The target is an MmcB family DNA repair protein, or possibly one domain of it, with this sequence: MKTDLTRQAEKCLWHYTNKMGVFGCFEVTIGWFGKERVDFMTYSTDNTIRCYEIKVTMADLKSSAKQTFLGDYNYLVVTNELWEKIQANPDLKWKYSNQGILIFSELRHNLGITSVKKAKKQNVTLGTRATVLESMVRSLNREVEKFYKVKPFWGLSEEAK

The starting binder is a helical minibinder of 73 residues: HDEDMTEEDIRESMYENAILFTIVLLLRQGMLSREELRRILPLLRAMAKKTKDPNVRRMAEKLIRQVEAMLAS

Folding the sequences together gives this model.
Amino acid sequence: MKTDLTRQAEKCLWHYTNKMGVFGCFEVTIGWFGKERVDFMTYSTDNTIRCYEIKVTMADLKSSAKQTFLGDYNYLVVTNELWEKIQANPDLKWKYSNQGILIFSELRHNLGITSVKKAKKQNVTLGTRATVLESMVRSLNREVEKFYKVKPFWGLSEEAK
Amino acid sequence: HDEDMTEEDIRESMYENAILFTIVLLLRQGMLSREELRRILPLLRAMAKKTKDPNVRRMAEKLIRQVEAMLAS
């Protein structure tokens, strides 16, 4: 079950990234084996892939678990408090040296994000790009299926009236 | 106001964007016949009319123009 802070970060990310020609998906499972999951990922019509990882505790920042940074640009999405702790810790600064830093608002009615560090561009091979795009299609199909069960698009709206 | 979007509004936009993403990929790969292009126009027009998300509307309108241009050639 997601925390309220994690849900707030997700709302801020959607608001920040929802633009014409930018397609976002939460909790993208990478590849057929499903061992890696990206918290949020976007694809732009200019062929740019961006990956976002939400970190809300120091334990998340210090974890030795593999980070799924597969995009052309990759980001941490953190609170201001955690950003200050990263800046004060040389090991964490080095660990996240290539990722952009986005600070999300903890206020429920404020969906703002502040970019405080730019992401470095990463080379993404054609094979990885194909895998990521296939993974996004599969994950978006799962989200469409979930939404359709709650709010059927074509059949039940007509029948309900 | 974007700041007032409900969780349901966000999910609806994600649903619409999933459809648009699939169409963009199919168009980019040249995988749609002329007949299939004609069949997606009503879908795109309905989406542009019904959507509450201005970014979905603008993207759908762009795709409509692109498909119409492809059919005219």
């Amino acid at each position: 079950m997601k925390t309220d802070l994690t849900r707030q970060a997700e709302k801020c990310l959607w608001h920040y990234t929802n633009k014409m020609g930018v397609f976002g998906c939460f909790e993208v499972t990478i590849g057929w084996f499903g061992k890696e999951r990206v918290d949020f990922m976007t694809y732009s019509t200019d062929n740019t892939i961006r990956c976002y990882e939400i970190k809300v505790t120091m334990a998340d920042l210090k974890s030795s678990a593999k980070q799924t940074f597969l995009g052309d640009y990759n980001y941490l999405v953190v609170t201001n408090e955690l950003w200050e702790k990263i800046q004060a810790n040389p090991d964490l600064k080095w660990k996240y040296s290539n990722q952009g830093i986005l600070i999300f608002s903890e206020l429920r009615h404020n969906l703002g994000i502040t970019s405080v560090k730019k992401a470095k561009k990463q080379n993404v091979t054609l094979g990885t790009r194909a895998t990521v795009l296939e993974s996004m299609v599969r994950s978006l199909n799962r989200e469409v299926e979930k939404f359709y069960k709650v709010k059927p698009f074509w059949g039940l709206s007509e029948e309900a009236k | 106001h974007d700041e007032d979007m409900t969780e349901e509004d966000i999910r609806e936009s994600m649903y619409e964007n999933a459809i648009l993403f699939t169409i963009v990929l199919l168009l980019r790969q040249g995988m749609l016949s002329r007949e299939e292009l004609r069949r997606i126009l009503p879908l795109l027009r309905a989406m542009a009319k019904k959507t509450k998300d201005p970014n979905v509307r603008r993207m759908a309108e762009k795709l409509i123009r692109q498909v119409e241009a492809m059919l005219a050639s």

The site on the target takes in helical residues such as W14, V137, L140 and V144, strand residues such as F23, F26 and Y43, and loop residues such as N18, M20 and W154. Nothing here is measured in an experiment; all structures and binding effects are computed predictions.

Each candidate is made from, and compared with, the best design so far, called the baseline. At first that is the starting binder, which has no reliably predicted position on the target.

## Positions 2 and 14

What happens with D2Q/M14R, which removes a negative charge from the binder's opening loop and adds a positive one to helix 1? Predicted binding stays about the same. Neither design docks convincingly, so there are no contacts to interpret, and the baseline stands.

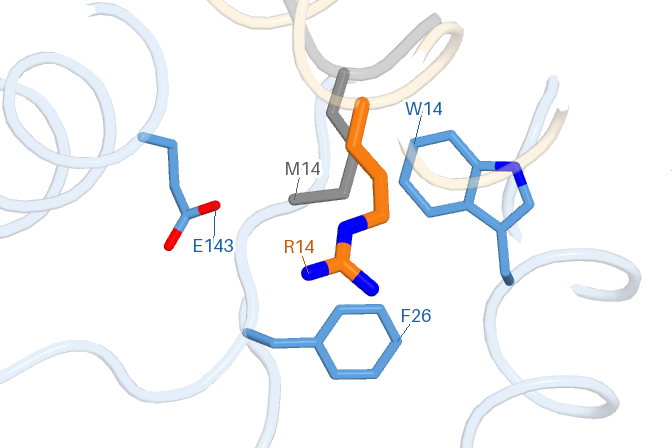
Binder mutation M14R, with the old side chain in gray, the new one in orange, and target residues W14, F26 and E143 in blue. Throughout, dashed lines are the polar contacts of just the one model drawn; the description keeps to bonds found in a majority of the models.

## Positions 14, 21 and 59

How does M14Q/F21L/M59E fare, with two mutations in helix 1 and one in helix 3? It is inferior by the score. Two methionines turn polar and an aromatic ring disappears, so lost hydrophobic surface may matter, but no dependable complex is available to show it.

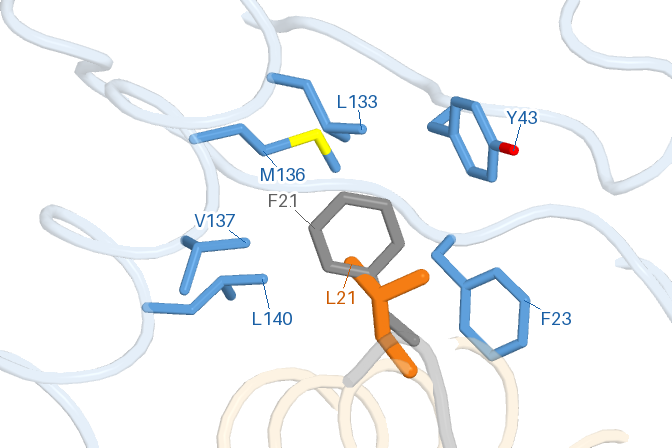
Binder mutation F21L with target F23, Y43, M136, V137 and L140.

## Positions 21 and 58

What if the same leucine accompanies a charge reversal in helix 3, as F21L/R58D? The modelled interaction gets weaker. The binder's placement remains uncertain, and the effects of the two mutations cannot be separated here.

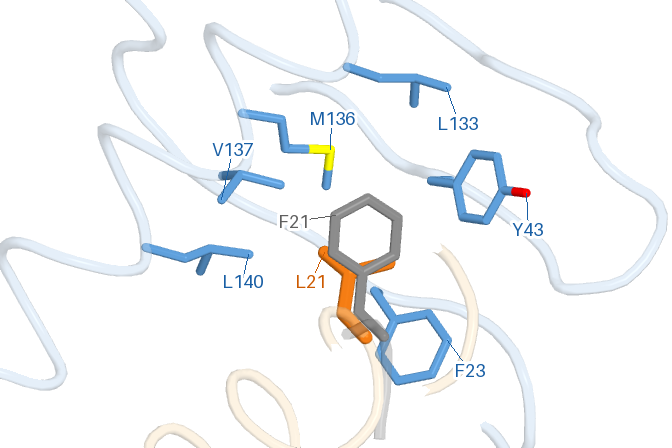
Target F23, Y43, L133 and L140 around binder mutation F21L.

## Position 18

What does A18R do in the middle of helix 1? It is predicted to diminish binding. A long, charged side chain may be harder to accommodate than a methyl group, although the docking is too uncertain to confirm that.

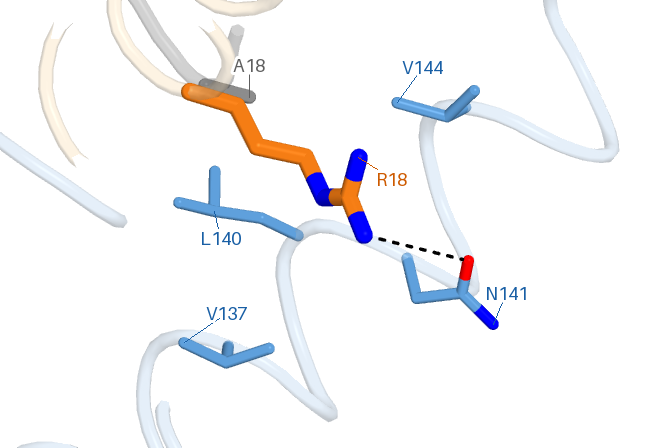
Binder mutation A18R beside target V137, L140, N141 and V144.

## Positions 15 and 58

Does it matter if helix 1 gives up an aromatic ring while helix 3 acquires one, in Y15M/R58F? It does: the candidate is inferior by the score. With neither design reliably placed, contacts offer no explanation.

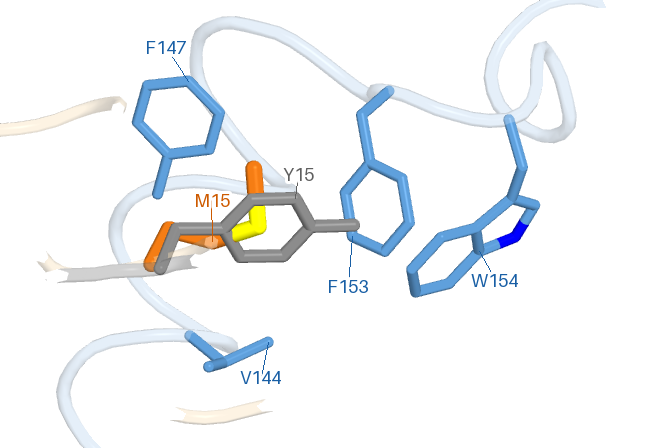
Binder mutation Y15M with target V144, F147, F153 and W154.

## Positions 17, 53 and 59

What comes of N17I/D53S/M59V, spread over helix 1, the loop before helix 3, and helix 3 itself? A weaker modelled interaction. Isoleucine and valine branch close to the backbone, which is less than ideal in a helix, but the binding geometry is unresolved and so is the cause.

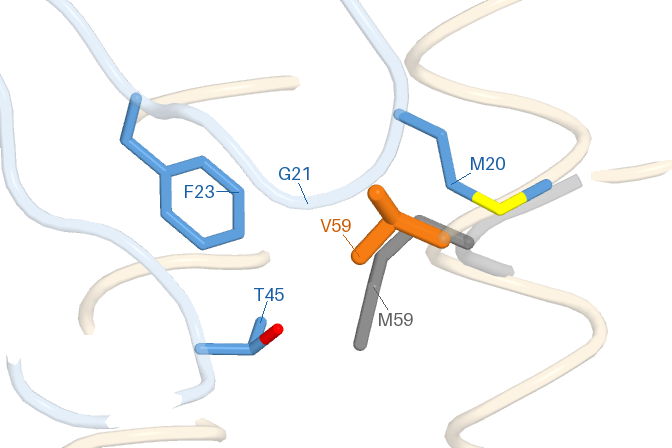
Binder mutation M59V near target M20, G21, F23 and T45.

## Positions 15, 18 and 53

And Y15V/A18E/D53L, which trims a ring and adds an acid in helix 1 while making a loop residue hydrophobic? Together these are predicted to diminish binding. No trustworthy complex emerges, and no single mutation can be blamed.

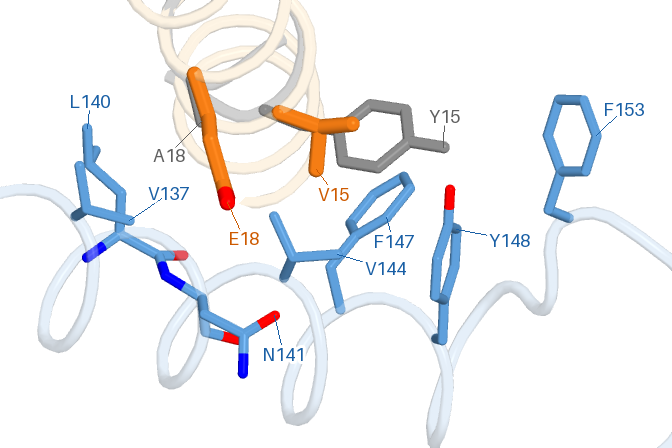
Binder mutations Y15V/A18E with target V137, L140, N141, V144 and F147.

## Position 21

What does F21L do by itself? The modelled interaction weakens. Leucine is still hydrophobic, so the size or flat face of phenylalanine probably matters at this helix 1 position, an inference made without reliable contacts.

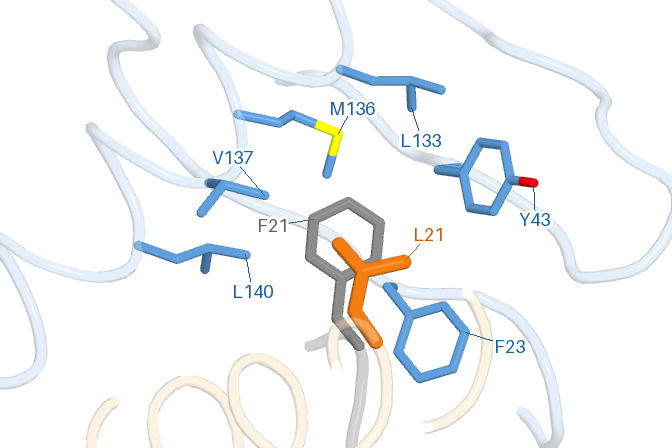
Binder mutation F21L among target F23, Y43, L133, M136, V137 and L140.

## Position 2

Would an aromatic ring near the binder's N terminus, D2Y, make a difference? Hardly any, by the score. The binder still has no settled placement, and the starting sequence remains the baseline.

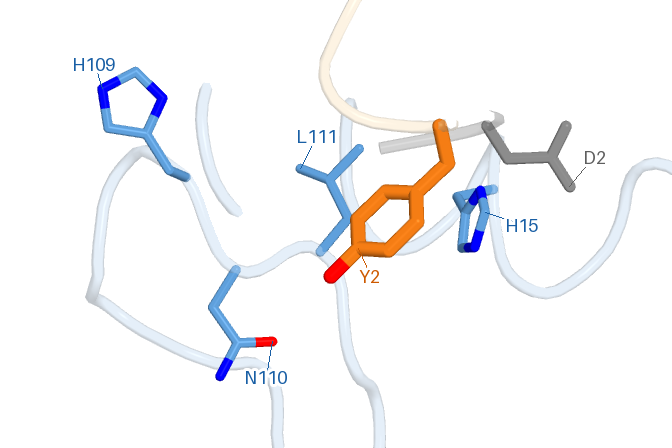
Binder mutation D2Y with target H15, H109, N110 and L111.

## Positions 5 and 46

How about M5F/A46E, with a ring in the opening loop and an acid in helix 2? This candidate is superior by the score and becomes the baseline.

The binder now docks in a credible way. Its new F5 rests against target W14, while its E46 makes no lasting contact with the target. Phenylalanine suits the broad indole surface of tryptophan, making F5 a plausible contributor. However, E46 could act through the binder's own fold, so the credit belongs to the pair.

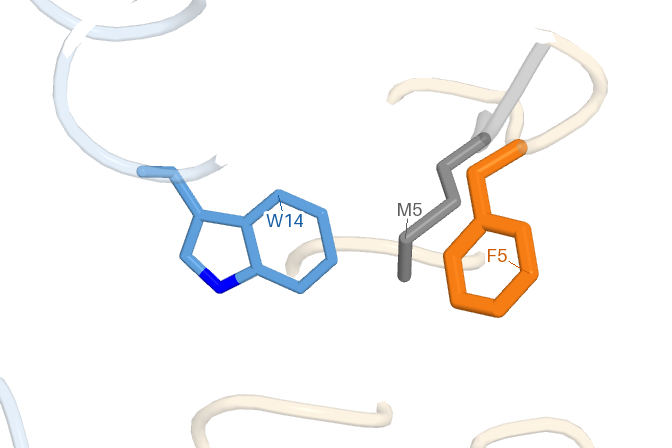
Binder mutation M5F beside target W14.

## Positions 5 and 59

What follows from F5M/M59E, which restores the loop methionine and puts an acid in helix 3? The modelled interaction gets far weaker.

In the baseline, binder F5 touches target W14, and binder M59 lies against target M20 and F23. With both replaced, the defined binding arrangement disappears. A carboxylate seems poorly suited to those nonpolar neighbours, but losing the ring may also contribute.

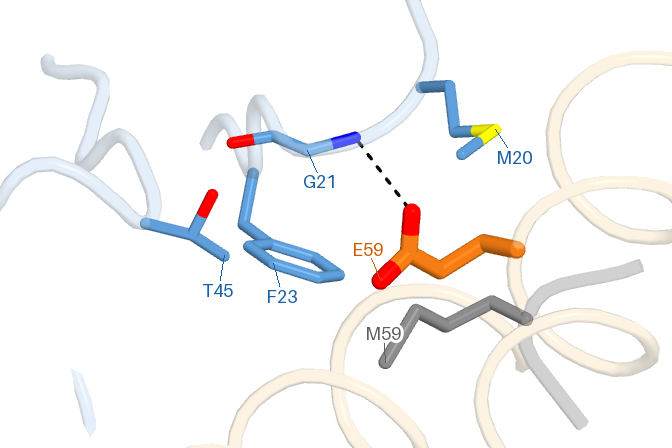
Binder mutation M59E with target M20, G21, F23 and T45.

## Positions 18 and 21

Suppose one helix 1 residue grows while another shrinks: where does A18I/F21S land? Far below the baseline by the score.

Binder A18 originally sits against target L140, and binder F21 nestles among target F23, Y43, M136, V137 and L140. The candidate no longer docks reliably. Small, polar serine would presumably leave that hydrophobic pocket unfilled, though this pair alone cannot apportion the loss.

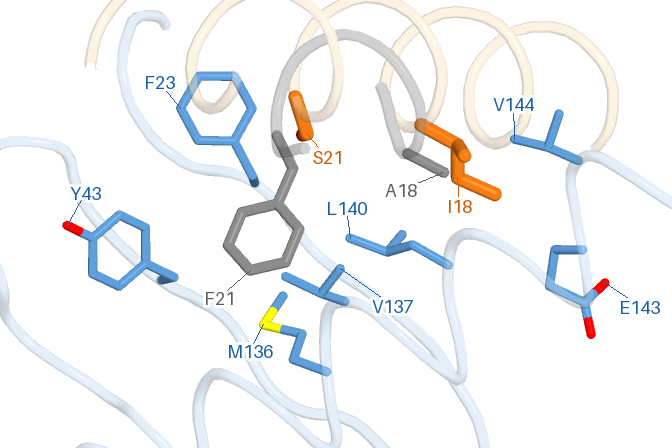
Binder mutations A18I/F21S with target F23, Y43, M136, V137, L140 and V144.

## Position 18 alone

What, then, does A18I do alone? It is predicted to diminish binding, though less severely than the pair, which points to F21S for the additional loss.

Isoleucine keeps the contact with target L140 and also reaches target V144. Elsewhere, binder E7 gains a salt bridge to target K11, while binder M59 loses touch with target F23. The added bulk may shift how the binder sits. Candidates with arginine or glutamate here also fall behind, consistent with a preference for a small residue.

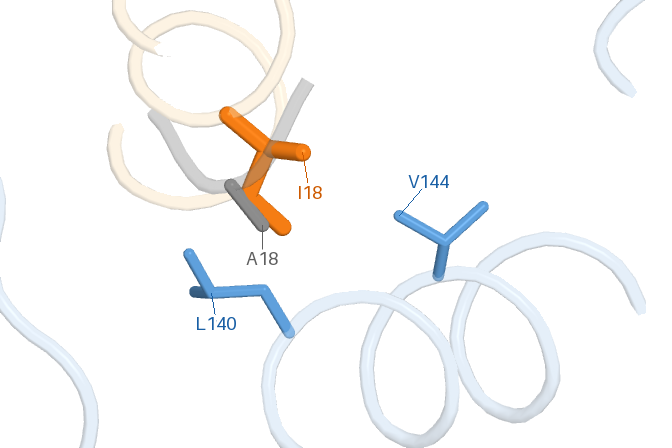
Binder mutation A18I against target L140 and V144.

## Position 53

How does the loop before helix 3 respond to D53S? The modelled interaction becomes much weaker. Binder D53 forms a hydrogen bond with target N18, and with serine the whole placement becomes uncertain. Serine can also form hydrogen bonds, but it may be too short to maintain this one.

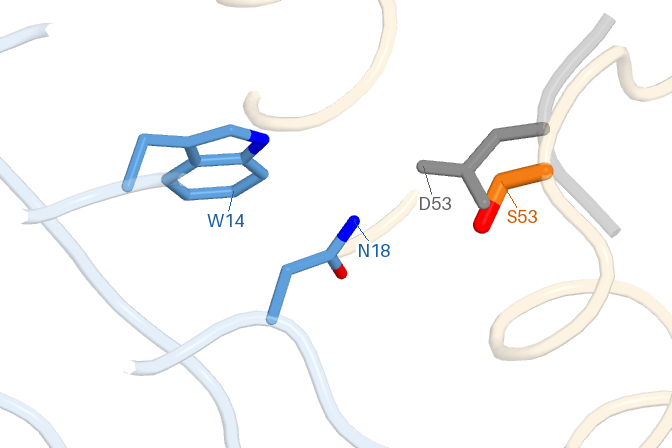
Binder mutation D53S with target W14 and N18.

## Positions 14, 50 and 53

What is the effect of M14L/K50H/D53N, in helix 1, helix 2 and the following loop? It is predicted to boost binding greatly, and all three mutations enter the baseline.

Binder L14 keeps methionine's contacts with target W14 and F26 but gives up target C25. Binder H50, like the lysine before it, has no persistent target partner. Binder N53 preserves the hydrogen bond to target N18, offering aspartate's reach without its charge. In addition, binder Y15 now meets target F153, and binder N55 gains a hydrogen bond to target N18. The binder may be better seated overall, but no single mutation can take the credit.

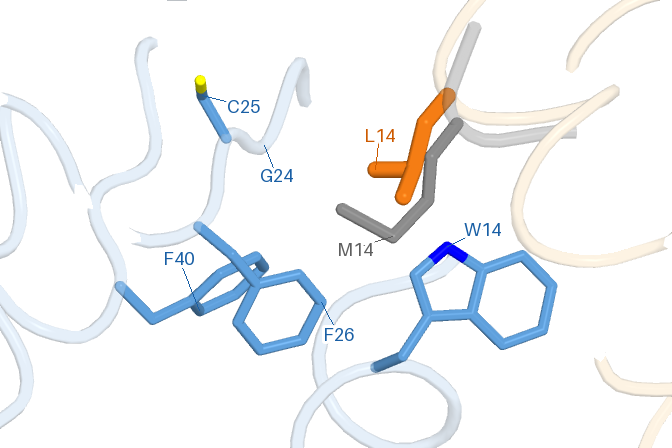
Binder mutation M14L with target W14, G24, C25, F26 and F40.

## Position 13

What happens when S13E lengthens a polar side chain in helix 1? The candidate is far inferior by the score. Binder S13 lies against target W14, whereas the glutamate version finds no dependable docking. There may be too little room beside the indole, or too little water, for a larger, charged group.

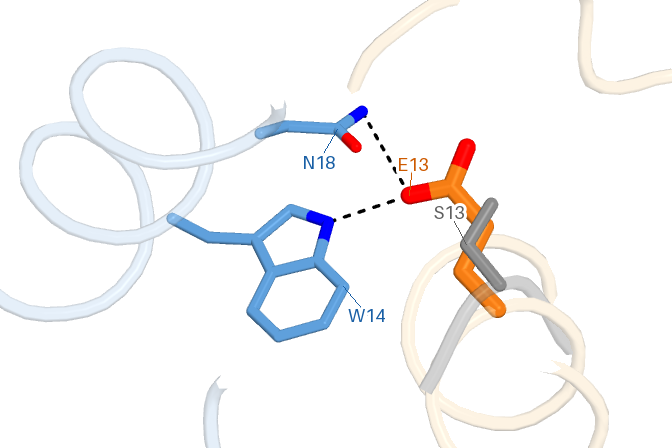
Binder mutation S13E near target W14 and N18.

## Position 22

And T22F, which places a large ring farther along helix 1? The modelled interaction gets stronger, and the mutation joins the baseline.

Threonine has no consistent contact with the target, but phenylalanine reaches target V137, L140 and N141. It probably extends the hydrophobic patch that neighbouring binder F21 already covers. Because the mutation comes alone, the gain can be assigned to it.

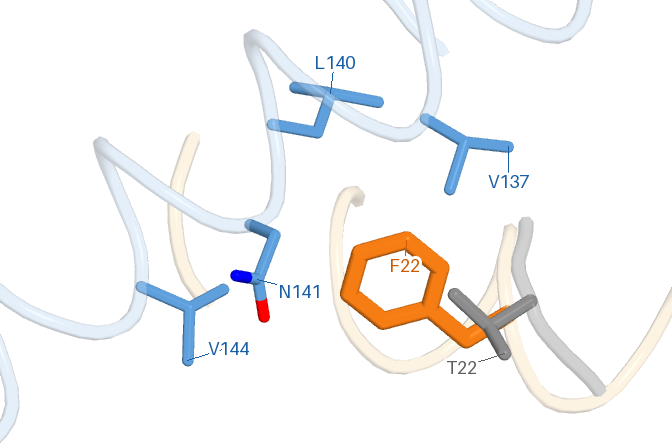
Binder mutation T22F with target V137, L140, N141 and V144.

## Positions 7 and 62

Does E7D/K62Y, a shorter acid in helix 1 and a ring in helix 3, move the prediction? It comes out about level, so the baseline stays. Binder D7 retains the salt bridge to target K11 while losing glutamate's packing against it. Binder Y62 touches target M20, as the lysine does.

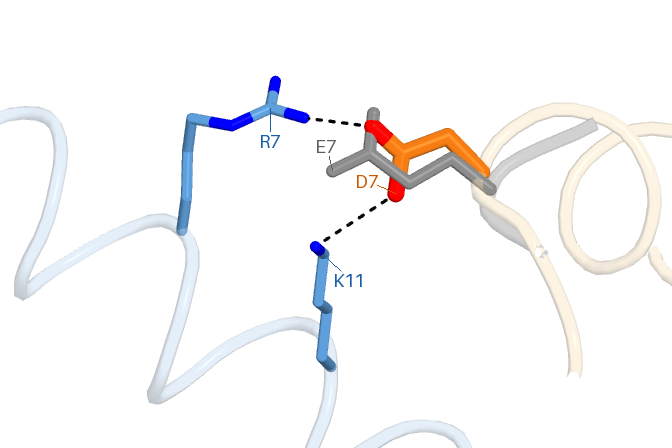
Binder mutation E7D with target R7 and K11.

## Position 62

What does K62Y do by itself? Predicted binding is essentially unchanged, and the mutation is not kept. Both side chains lean on target M20, suggesting that lysine's hydrocarbon stem serves about as well as a ring. The similar result with and without E7D implies that the shorter acid is close to neutral too.

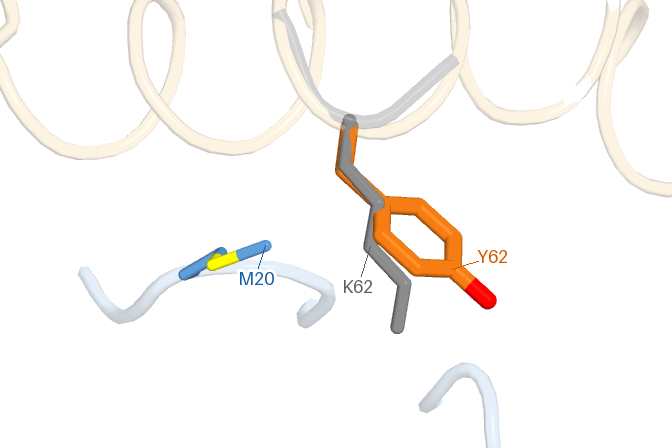
Binder mutation K62Y beside target M20.

## What this target wants

The best design overall carries M5F/M14L/T22F/A46E/K50H/D53N: HDEDFTEEDIRESLYENAILFFIVLLLRQGMLSREELRRILPLLREMAKHTKNPNVRRMAEKLIRQVEAMLAS

It is far superior to the starting binder by the score, and its interface is predicted with confidence.

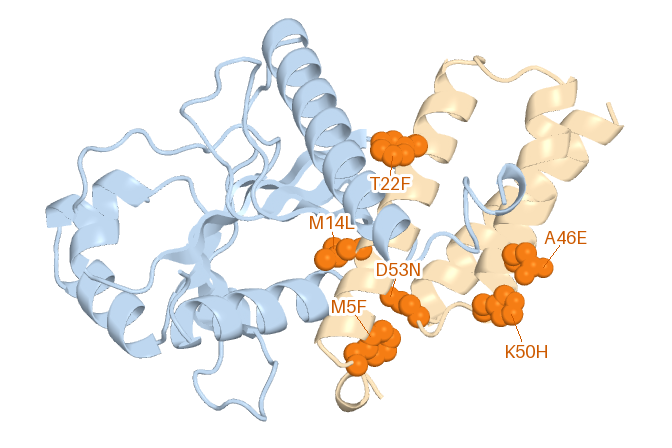
The whole final complex, with the target in pale blue, the binder in pale orange, and side chains that differ from the start as orange spheres.

The predictions favor a largely hydrophobic face on binder helix 1. At its centre, F21 fills the pocket formed by target F23, Y43, M136, V137 and L140, F22 extends the packing along the target helix, and a small A18 fits against target L140. Binder Y15 covers target V144, F147 and W154. Around target W14, the favored design has hydrophobic F5 and L14 and a small S13, while its M59 in helix 3 lies over target M20 and F23. The evidence for binder positions 5, 14, 15 and 59 comes only from combined mutations.

Among polar contacts, the predictions favor a hydrogen-bonding partner for target N18 with the reach of asparagine or aspartate at binder position 53, supported by binder N55. Either acid at binder position 7 pairs with target K11, and position 62 accepts lysine or tyrosine.

In the binder, the predictions argue against shrinking F21, enlarging A18, placing glutamate at position 13, shortening position 53 to serine and, less certainly, putting an acid at position 59.